Client: The target is the zinc finger of an IS204/IS1001/IS1096/IS1165 transposase from Bacillales: MHTQFVDLDPHLIILSHTEATDGLTYIITVDSKSAGCPKCGQVSHKRHSAYMRIIDDLPIQGKPVHLYLKTRKWLCANAFCEFKVFTERFEWLRPHRHRTARLDDALRTIAFSTNCIEAAQVTRILGMPVSHDTLLRLIHTTETPAAHSPFCRY

The starting design is a 65-residue minibinder: QYAYFDPYKREFYLNYEYKNSEHIELVEEMRDIIFILLAMSYRNGDEELYELAEELAKEIAELVQ

The predicted pose of the binder on its target:
Amino acid sequence: MHTQFVDLDPHLIILSHTEATDGLTYIITVDSKSAGCPKCGQVSHKRHSAYMRIIDDLPIQGKPVHLYLKTRKWLCANAFCEFKVFTERFEWLRPHRHRTARLDDALRTIAFSTNCIEAAQVTRILGMPVSHDTLLRLIHTTETPAAHSPFCRY
Amino acid sequence: QYAYFDPYKREFYLNYEYKNSEHIELVEEMRDIIFILLAMSYRNGDEELYELAEELAKEIAELVQ
């Protein structure tokens, strides 16, 4: 069950997990002792605050996966940096996104491979259901050249 | 109010900041418990778990100010 998260981030710690009718829920954290400022690059060891984000990930055994990620804001160690406080960044999670990068990539691949009606059905069957409107928005925000398929491509 | 959920960002916040990091590791562990309670409260619609999480957040905030 937990081997899928080693591929996501080997430093993830599972605080708790449960199963419900809407899928699997994992409350997780990353045990970071420091973080690099995204503006100036200076490493900080001073935690500012903690918060939790709800993020969707790839399904496990056909069941949707919801990550409740406890993470941190840090105080920038560079007194001259315009970023006084910054959020920890992860390679597997884009800022302000509600899905892991690997889920976004899978959804984008499905959306570009067929029409949005069929793509939405595939996501439902696989356990990562999204509407065709969501797939259209995902394509609309992608910086690739226009392609074909009038249902899932802009 | 010591805990807040932003439905647009899908994020839970504790409405206090670290002011003294002398006990930072203990504070982090206690915050893990608070976030577990918030997650379970949100998923199950359990107001008693939310109230418990709020009380714990208040006690932590008072200890670390």
């Amino acid at each position: 069950m937990h081997t899928q998260f080693v591929d996501l981030d080997p430093h993830l710690i599972i605080l708790s997990h449960t199963e419900a009718t809407d899928g699997l829920t994992y409350i997780i954290t990353v045990d970071s002792k420091s973080a690099g400022c995204p503006k100036c690059g200076q490493v900080s060891h001073k935690r500012h605050s903690a918060y939790m984000r709800i993020i969707d990930d790839l399904p496990i055994q056909g069941k949707p996966v919801h990550l409740y990620l406890k993470t941190r804001k840090w105080l920038c160690a560079n007194a001259f940096c315009e970023f006084k406080v910054f959020t920890e960044r992860f390679e597997w999670l884009r800022p302000h996104r509600h899905r892991t990068a690997r889920l976004d990539d899978a959804l984008r691949t499905i959306a570009f491979s067929t029409n949005c009606i069929e793509a939405a059905q595939v996501t439902r069957i696989l356990g990562m259901p999204v509407s065709h409107d969501t797939l259209l928005r995902l394509i609309h925000t992608t910086e690739t050249p226009a392609a074909h398929s009038p249902f899932c491509r802009y | 109010q010591y805990a807040y959920f932003d439905p647009y960002k899908r994020e839970f916040y504790l409405n206090y900041e670290y002011k003294n990091s002398e006990h930072i590791e203990l504070v982090e562990e206690m915050r893990d418990i608070i976030f577990i309670l918030l997650a379970m409260s949100y998923r199950n619609g359990d107001e008693e778990l939310y109230e418990l999480a709020e009380e714990l957040a208040k006690e932590i905030a008072e200890l670390v100010q």

Where does it sit?

Consultant: Mostly on the target's strands. The binder's second strand pairs with the backbone of target Met52 and Ile54. Its first helix covers target Leu15, Ile27 and Tyr68, and presents acidic residues to target Lys33, Arg47, Lys70 and Arg72. All structures and outcomes here are computed, not measured. Each candidate is compared with the parent, the best design so far.

Client: Would you keep or drop tyrosine in place of the binder's Lys9?

Consultant: Drop it; predicted binding suffers. This loop position trades a backbone hydrogen bond to target His98 for glancing contact with target His96 and His98, although binder Tyr8 picks up a similar bond.

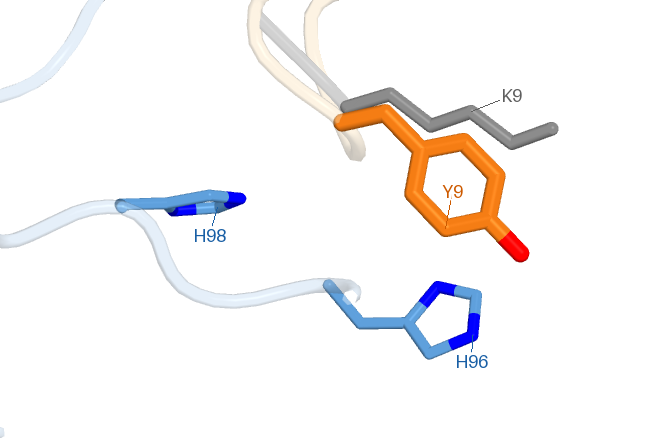
Tyrosine in place of Lys9, with the old side chain gray, the new one orange, and target His96 and His98 blue. These views use one predicted model apiece and draw its polar contacts as dashes; some don't hold up in repeat predictions, and the text doesn't count them.

Client: Does glycine in place of Glu28 improve binding, or is it a liability?

Consultant: It's a predicted liability. From the first helix, the glutamate forms salt bridges with target Arg47, Lys70 and Arg72. Glycine has no side chain to reach them and may also loosen the helix.

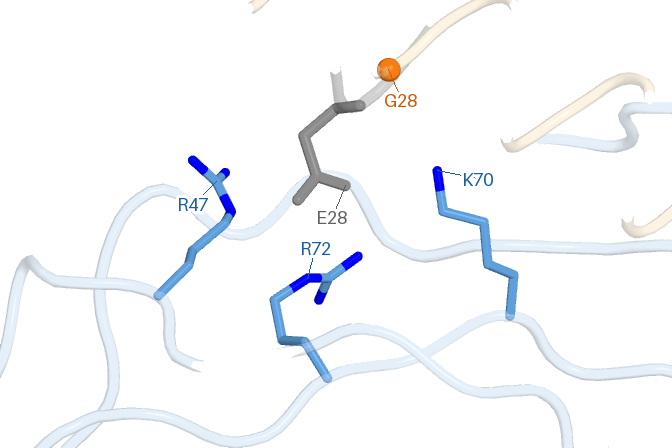
Glycine in place of Glu28, with target Arg47, Lys70 and Arg72.

Client: Summarise the consequence of tryptophan in place of Glu28.

Consultant: Greatly reduced predicted binding. The ring rests against target Arg47, Ser49 and Ala50, but the salt bridges disappear. Bulk apparently cannot substitute for negative charge here.

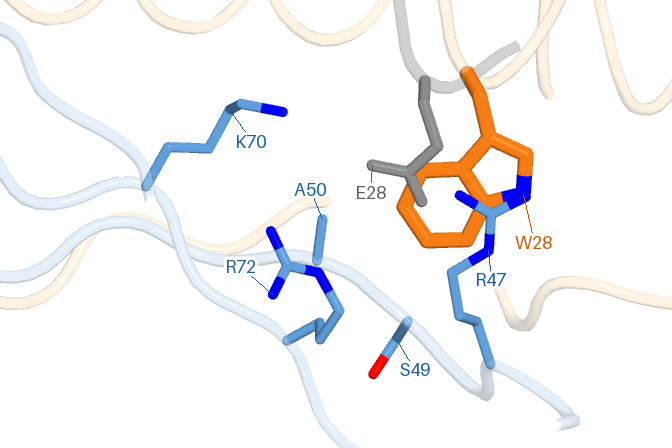
Tryptophan in place of Glu28, with target Arg47, Ser49, Ala50, Lys70 and Arg72.

Client: Would you keep leucine in place of Glu25, or drop it?

Consultant: Drop it; modelled binding suffers. This helix position loses its salt bridges to target Lys33 and Arg47, and uncharged leucine finds no lasting partner. Binder Glu17 and Tyr18 also lose hydrogen bonds to target His48.

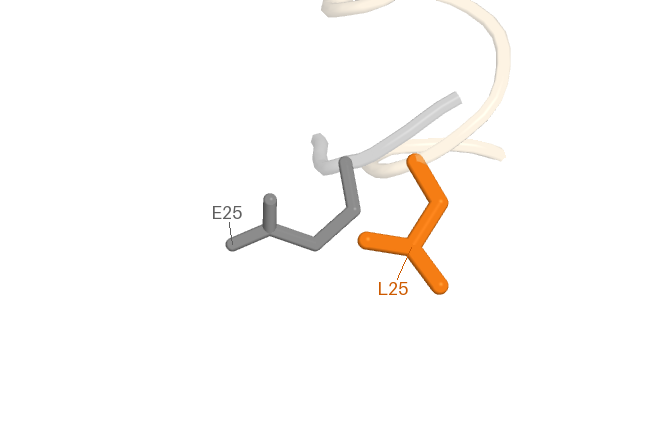
Leucine in place of Glu25, with the old binder laid onto the new pose.

Client: Is leucine in place of Ile36 an improvement or a liability?

Consultant: A liability, by prediction. Isoleucine nestles against target Leu15, Ser16 and Ile27, whereas leucine only grazes the latter two. Both side chains are hydrophobic, so shape probably matters at this helix position.

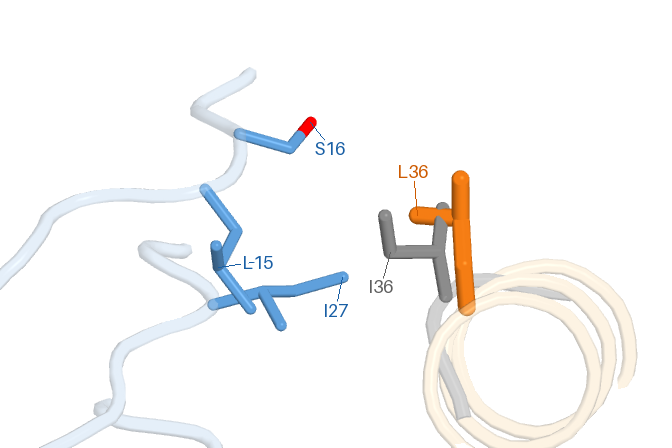
Leucine in place of Ile36, with target Leu15, Ser16 and Ile27.

Client: What follows from asparagine in place of Arg10?

Consultant: Much weaker predicted binding. This second-strand residue keeps its backbone pairing and packing with target Ile54. However, the short, neutral side chain gives up arginine's salt bridge to target Asp56 and its contact with target His98.

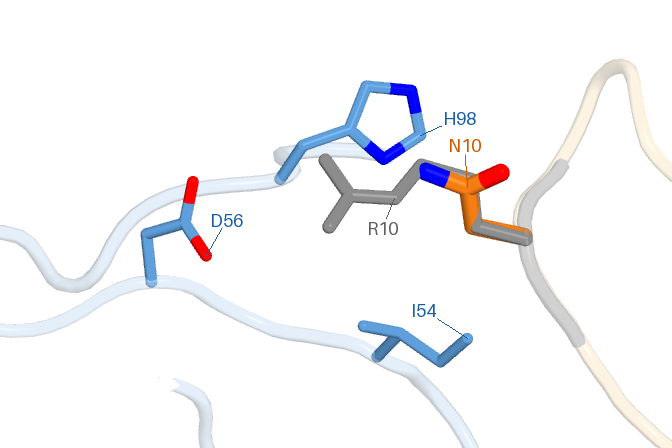
Asparagine in place of Arg10, with target Ile54, Asp56 and His98.

Client: Keep or drop histidine in place of Tyr42?

Consultant: Keep it; predicted binding improves, and this candidate becomes the parent. Tyrosine lies against target Ile54 and Tyr68 from the helix. The smaller histidine leaves Ile54 but stays against Tyr68 and adds a hydrogen bond to it, which may contribute to the gain.

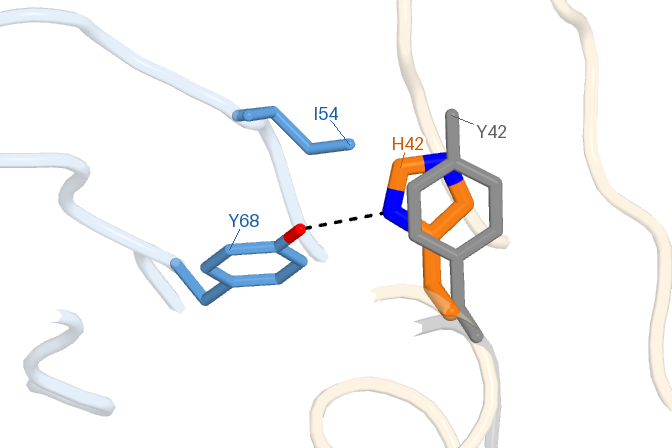
Histidine in place of Tyr42, with target Ile54 and Tyr68.

Client: Does phenylalanine in place of Ala39 help or hurt?

Consultant: It's a large predicted liability. Alanine's methyl group tucks against target Ile27, Met52 and Tyr68. Phenylalanine exchanges Met52 for target Thr25, and elsewhere on the helix binder Glu28 loses its bridge to target Lys70. The ring seems too large for the space.

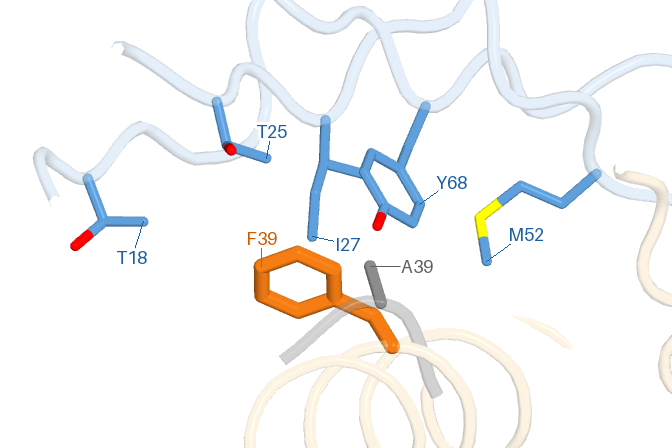
Phenylalanine in place of Ala39, with target Thr25, Ile27, Met52 and Tyr68.

Client: Sum up glutamine in place of Arg10.

Consultant: Reduced binding is expected. Glutamine preserves the backbone bond to target Ile54 and contact with target His98, but loses the packing against Ile54. Like asparagine, it cannot form the salt bridge to target Asp56, suggesting that charge matters.

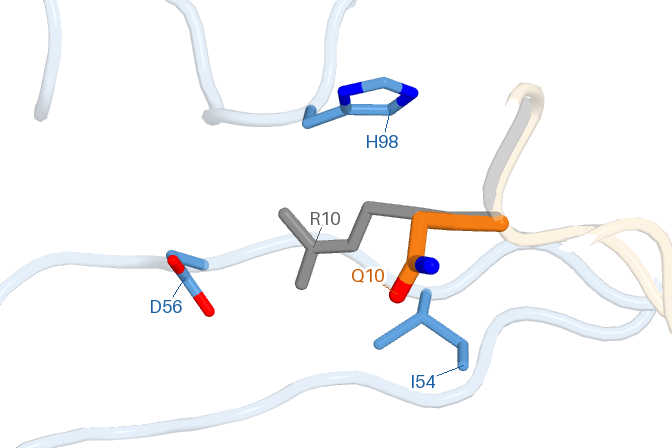
Glutamine in place of Arg10, with target Ile54, Asp56 and His98.

Client: Would you keep or drop histidine in place of Arg43?

Consultant: Drop it; computed binding suffers badly. This helix arginine forms a salt bridge with target Asp22, hydrogen-bonds to target Thr25, and lies along target Thr25, His66 and Tyr68. Histidine loses all of that and meets only target Ala20.

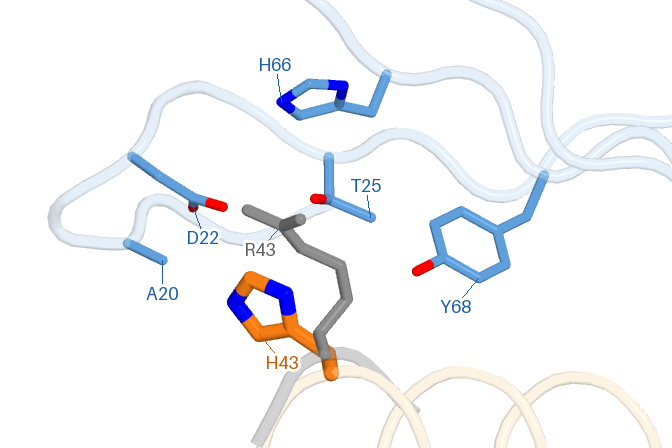
Histidine in place of Arg43, with target Ala20, Asp22, Thr25, His66 and Tyr68.

Client: Does leucine in place of Tyr13 improve binding, or is it a liability?

Consultant: It's a serious liability in the predictions. Either side chain rests on target Tyr51 from the second strand, so the local contacts don't explain the drop. Elsewhere, binder Lys9 loses its bond to target His98, and binder Asp32 comes away from target Leu15.

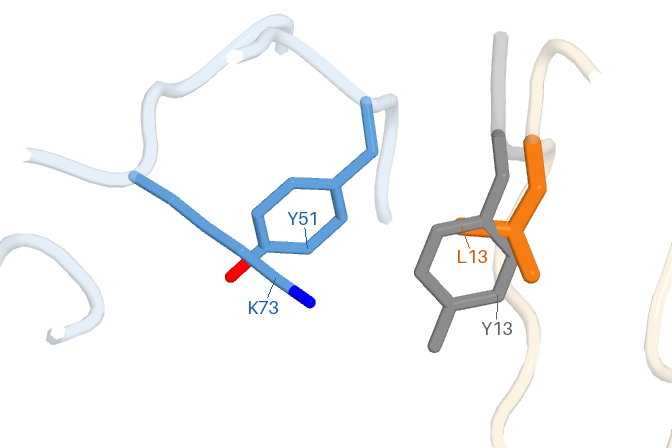
Leucine in place of Tyr13, with target Tyr51 and Lys73.

Client: Summarise the effect of isoleucine in place of Arg31.

Consultant: Enhanced predicted binding, so it joins His42 in the parent. The arginine has no stable target contact, and isoleucine merely brushes target Ala50 and Lys70, so contacts explain little. Removing a positive charge from the helix near that lysine may help.

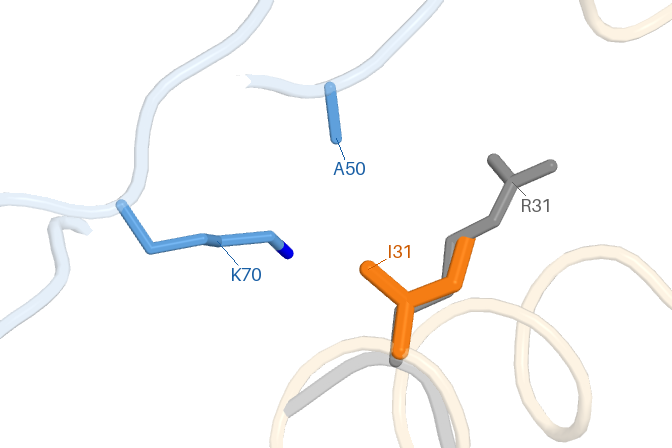
Isoleucine in place of Arg31, with target Ala50 and Lys70.

Client: Would you keep valine in place of Ile36, or drop it?

Consultant: Either way; modelled binding hardly shifts, and the parent retains isoleucine. Valine still reaches target Leu15, Ser16 and Ile27. Like isoleucine and unlike leucine, it branches at the first side-chain carbon, which may be the shape this patch prefers.

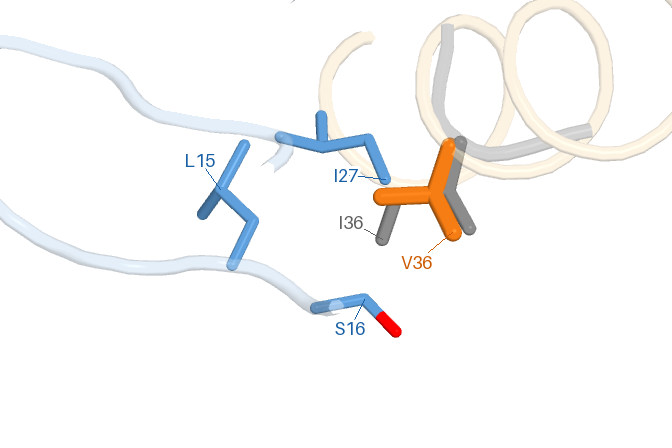
Valine in place of Ile36, with target Leu15, Ser16 and Ile27.

Client: Is leucine in place of Arg43 a gain or a liability?

Consultant: Neither; it's predicted to be about neutral, and arginine stays. Leucine gives up arginine's polar bonds, and binder His42 loses its hydrogen bond to target Tyr68, so none of these looks indispensable. Unlike histidine at this position, leucine still covers target Thr25 and Tyr68, suggesting that this packing matters more than charge.

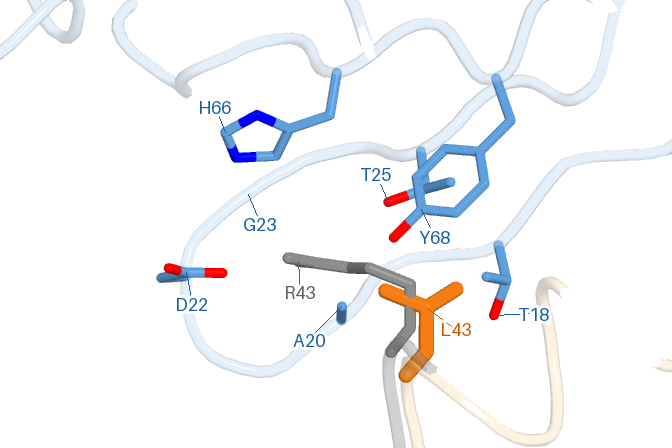
Leucine in place of Arg43, with target Asp22, Thr25, His66 and Tyr68.

Client: What is the consequence of glutamine in place of Glu28?

Consultant: Reduced computed binding. Glutamine loses the parent's salt bridges to target Lys70 and Arg72 and only skims target Arg47. Because it nearly matches glutamate in size, it offers the clearest sign that this position needs the negative charge.

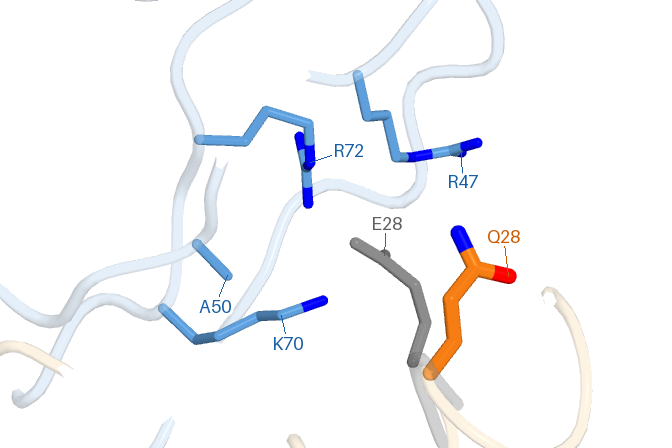
Glutamine in place of Glu28, with target Arg47, Ala50, Lys70 and Arg72.

Client: Keep or drop glutamine in place of Tyr8?

Consultant: Either way; expected binding is much the same, and the parent stands. Both side chains make only slight contact with target His98 from this loop, so the ring apparently contributes little.

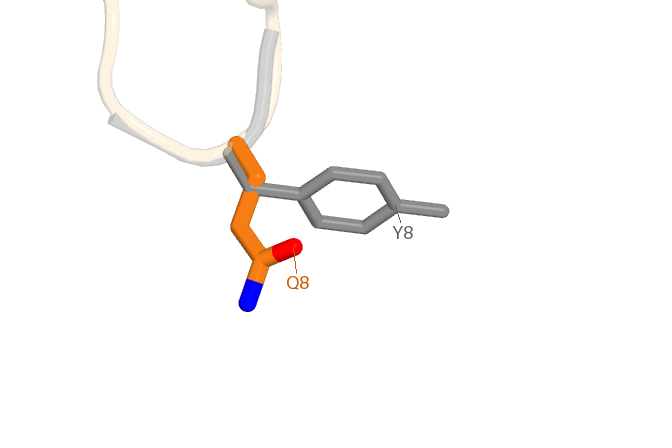
Glutamine in place of the binder's Tyr8.

Client: Does valine in place of Arg10 help or hurt?

Consultant: It hurts predicted binding. The backbone bond to target Ile54 and the salt bridge to target Asp56 both go, and the binder shifts, leaving valine just grazing target Ala50, Tyr51 and Met52. Valine generally suits strands, but that doesn't seem to replace arginine's reach and charge.

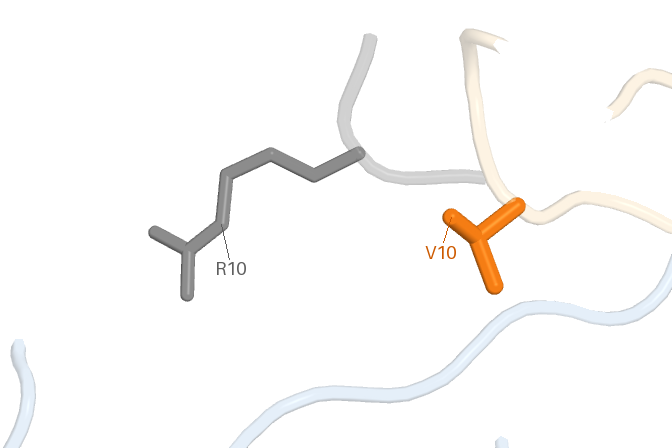
Valine in place of Arg10, with the old binder laid onto the new pose.

Client: Sum up proline in place of Ala39.

Consultant: Weaker modelled binding. Proline meets target Ile27, Met52 and Tyr68 just as alanine does, but it lacks the backbone amide hydrogen that a helix relies on. A distorted helix could explain why binder Glu25 loses its bridge to target Arg47.

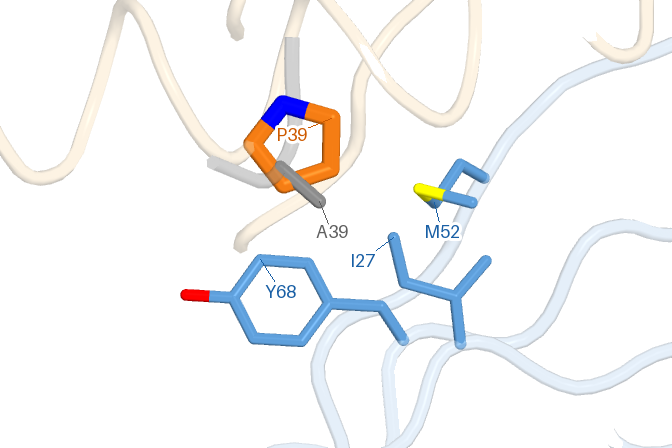
Proline in place of Ala39, with target Ile27, Met52 and Tyr68.

Client: Would you keep or drop aspartate in place of Tyr8?

Consultant: Either way; predicted binding scarcely moves, and tyrosine stays. Aspartate, like tyrosine and glutamine, only brushes target His98, which fits a tolerant position at the interface's edge.

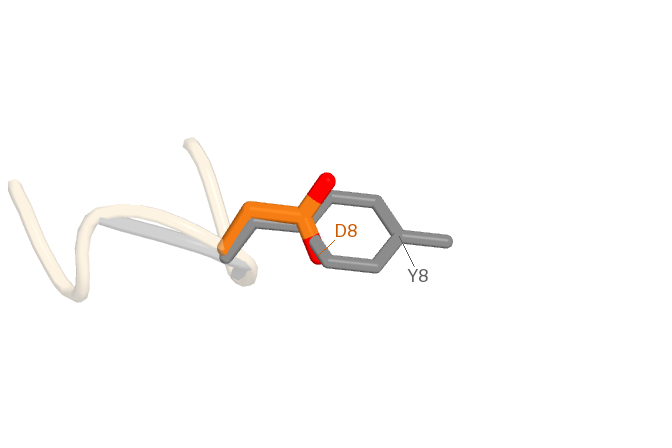
Aspartate in place of the binder's Tyr8.

Client: Which design is best overall?

Consultant: The one with histidine in place of Tyr42 and isoleucine in place of Arg31, predicted to bind far better than the start: QYAYFDPYKREFYLNYEYKNSEHIELVEEMIDIIFILLAMSHRNGDEELYELAEELAKEIAELVQ

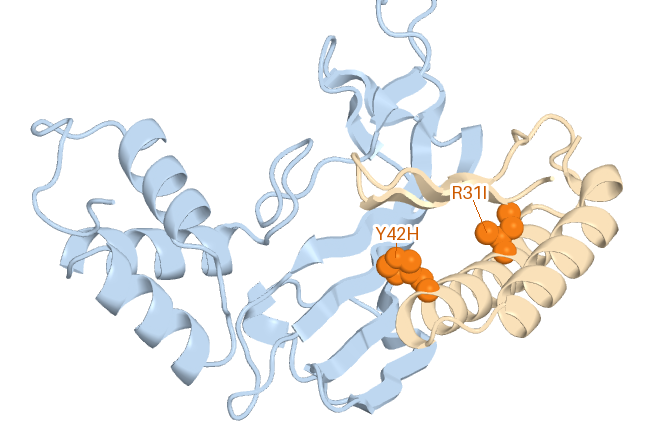
The final complex, with the target pale blue, the binder pale orange, and binder His42 and Ile31 as orange spheres.

Client: What does this target want from a binder?

Consultant: The predictions favor a strand paired with target Met52 and Ile54, carrying arginine at binder position 10 to reach target Asp56, and tyrosine rather than leucine at 13. On the helix, they favor glutamates at 25 and 28 facing the target's basic patch, with isoleucine rather than arginine nearby at 31.

Further along, they favor isoleucine or valine at 36, a small alanine at 39, histidine over tyrosine at 42, and arginine or leucine at 43 to cover target Thr25 and Tyr68. Binder position 8 looks tolerant. They argue against removing the charge at 10, 25 or 28, and against tyrosine at 9, leucine at 36, bulk or proline at 39, and histidine at 43.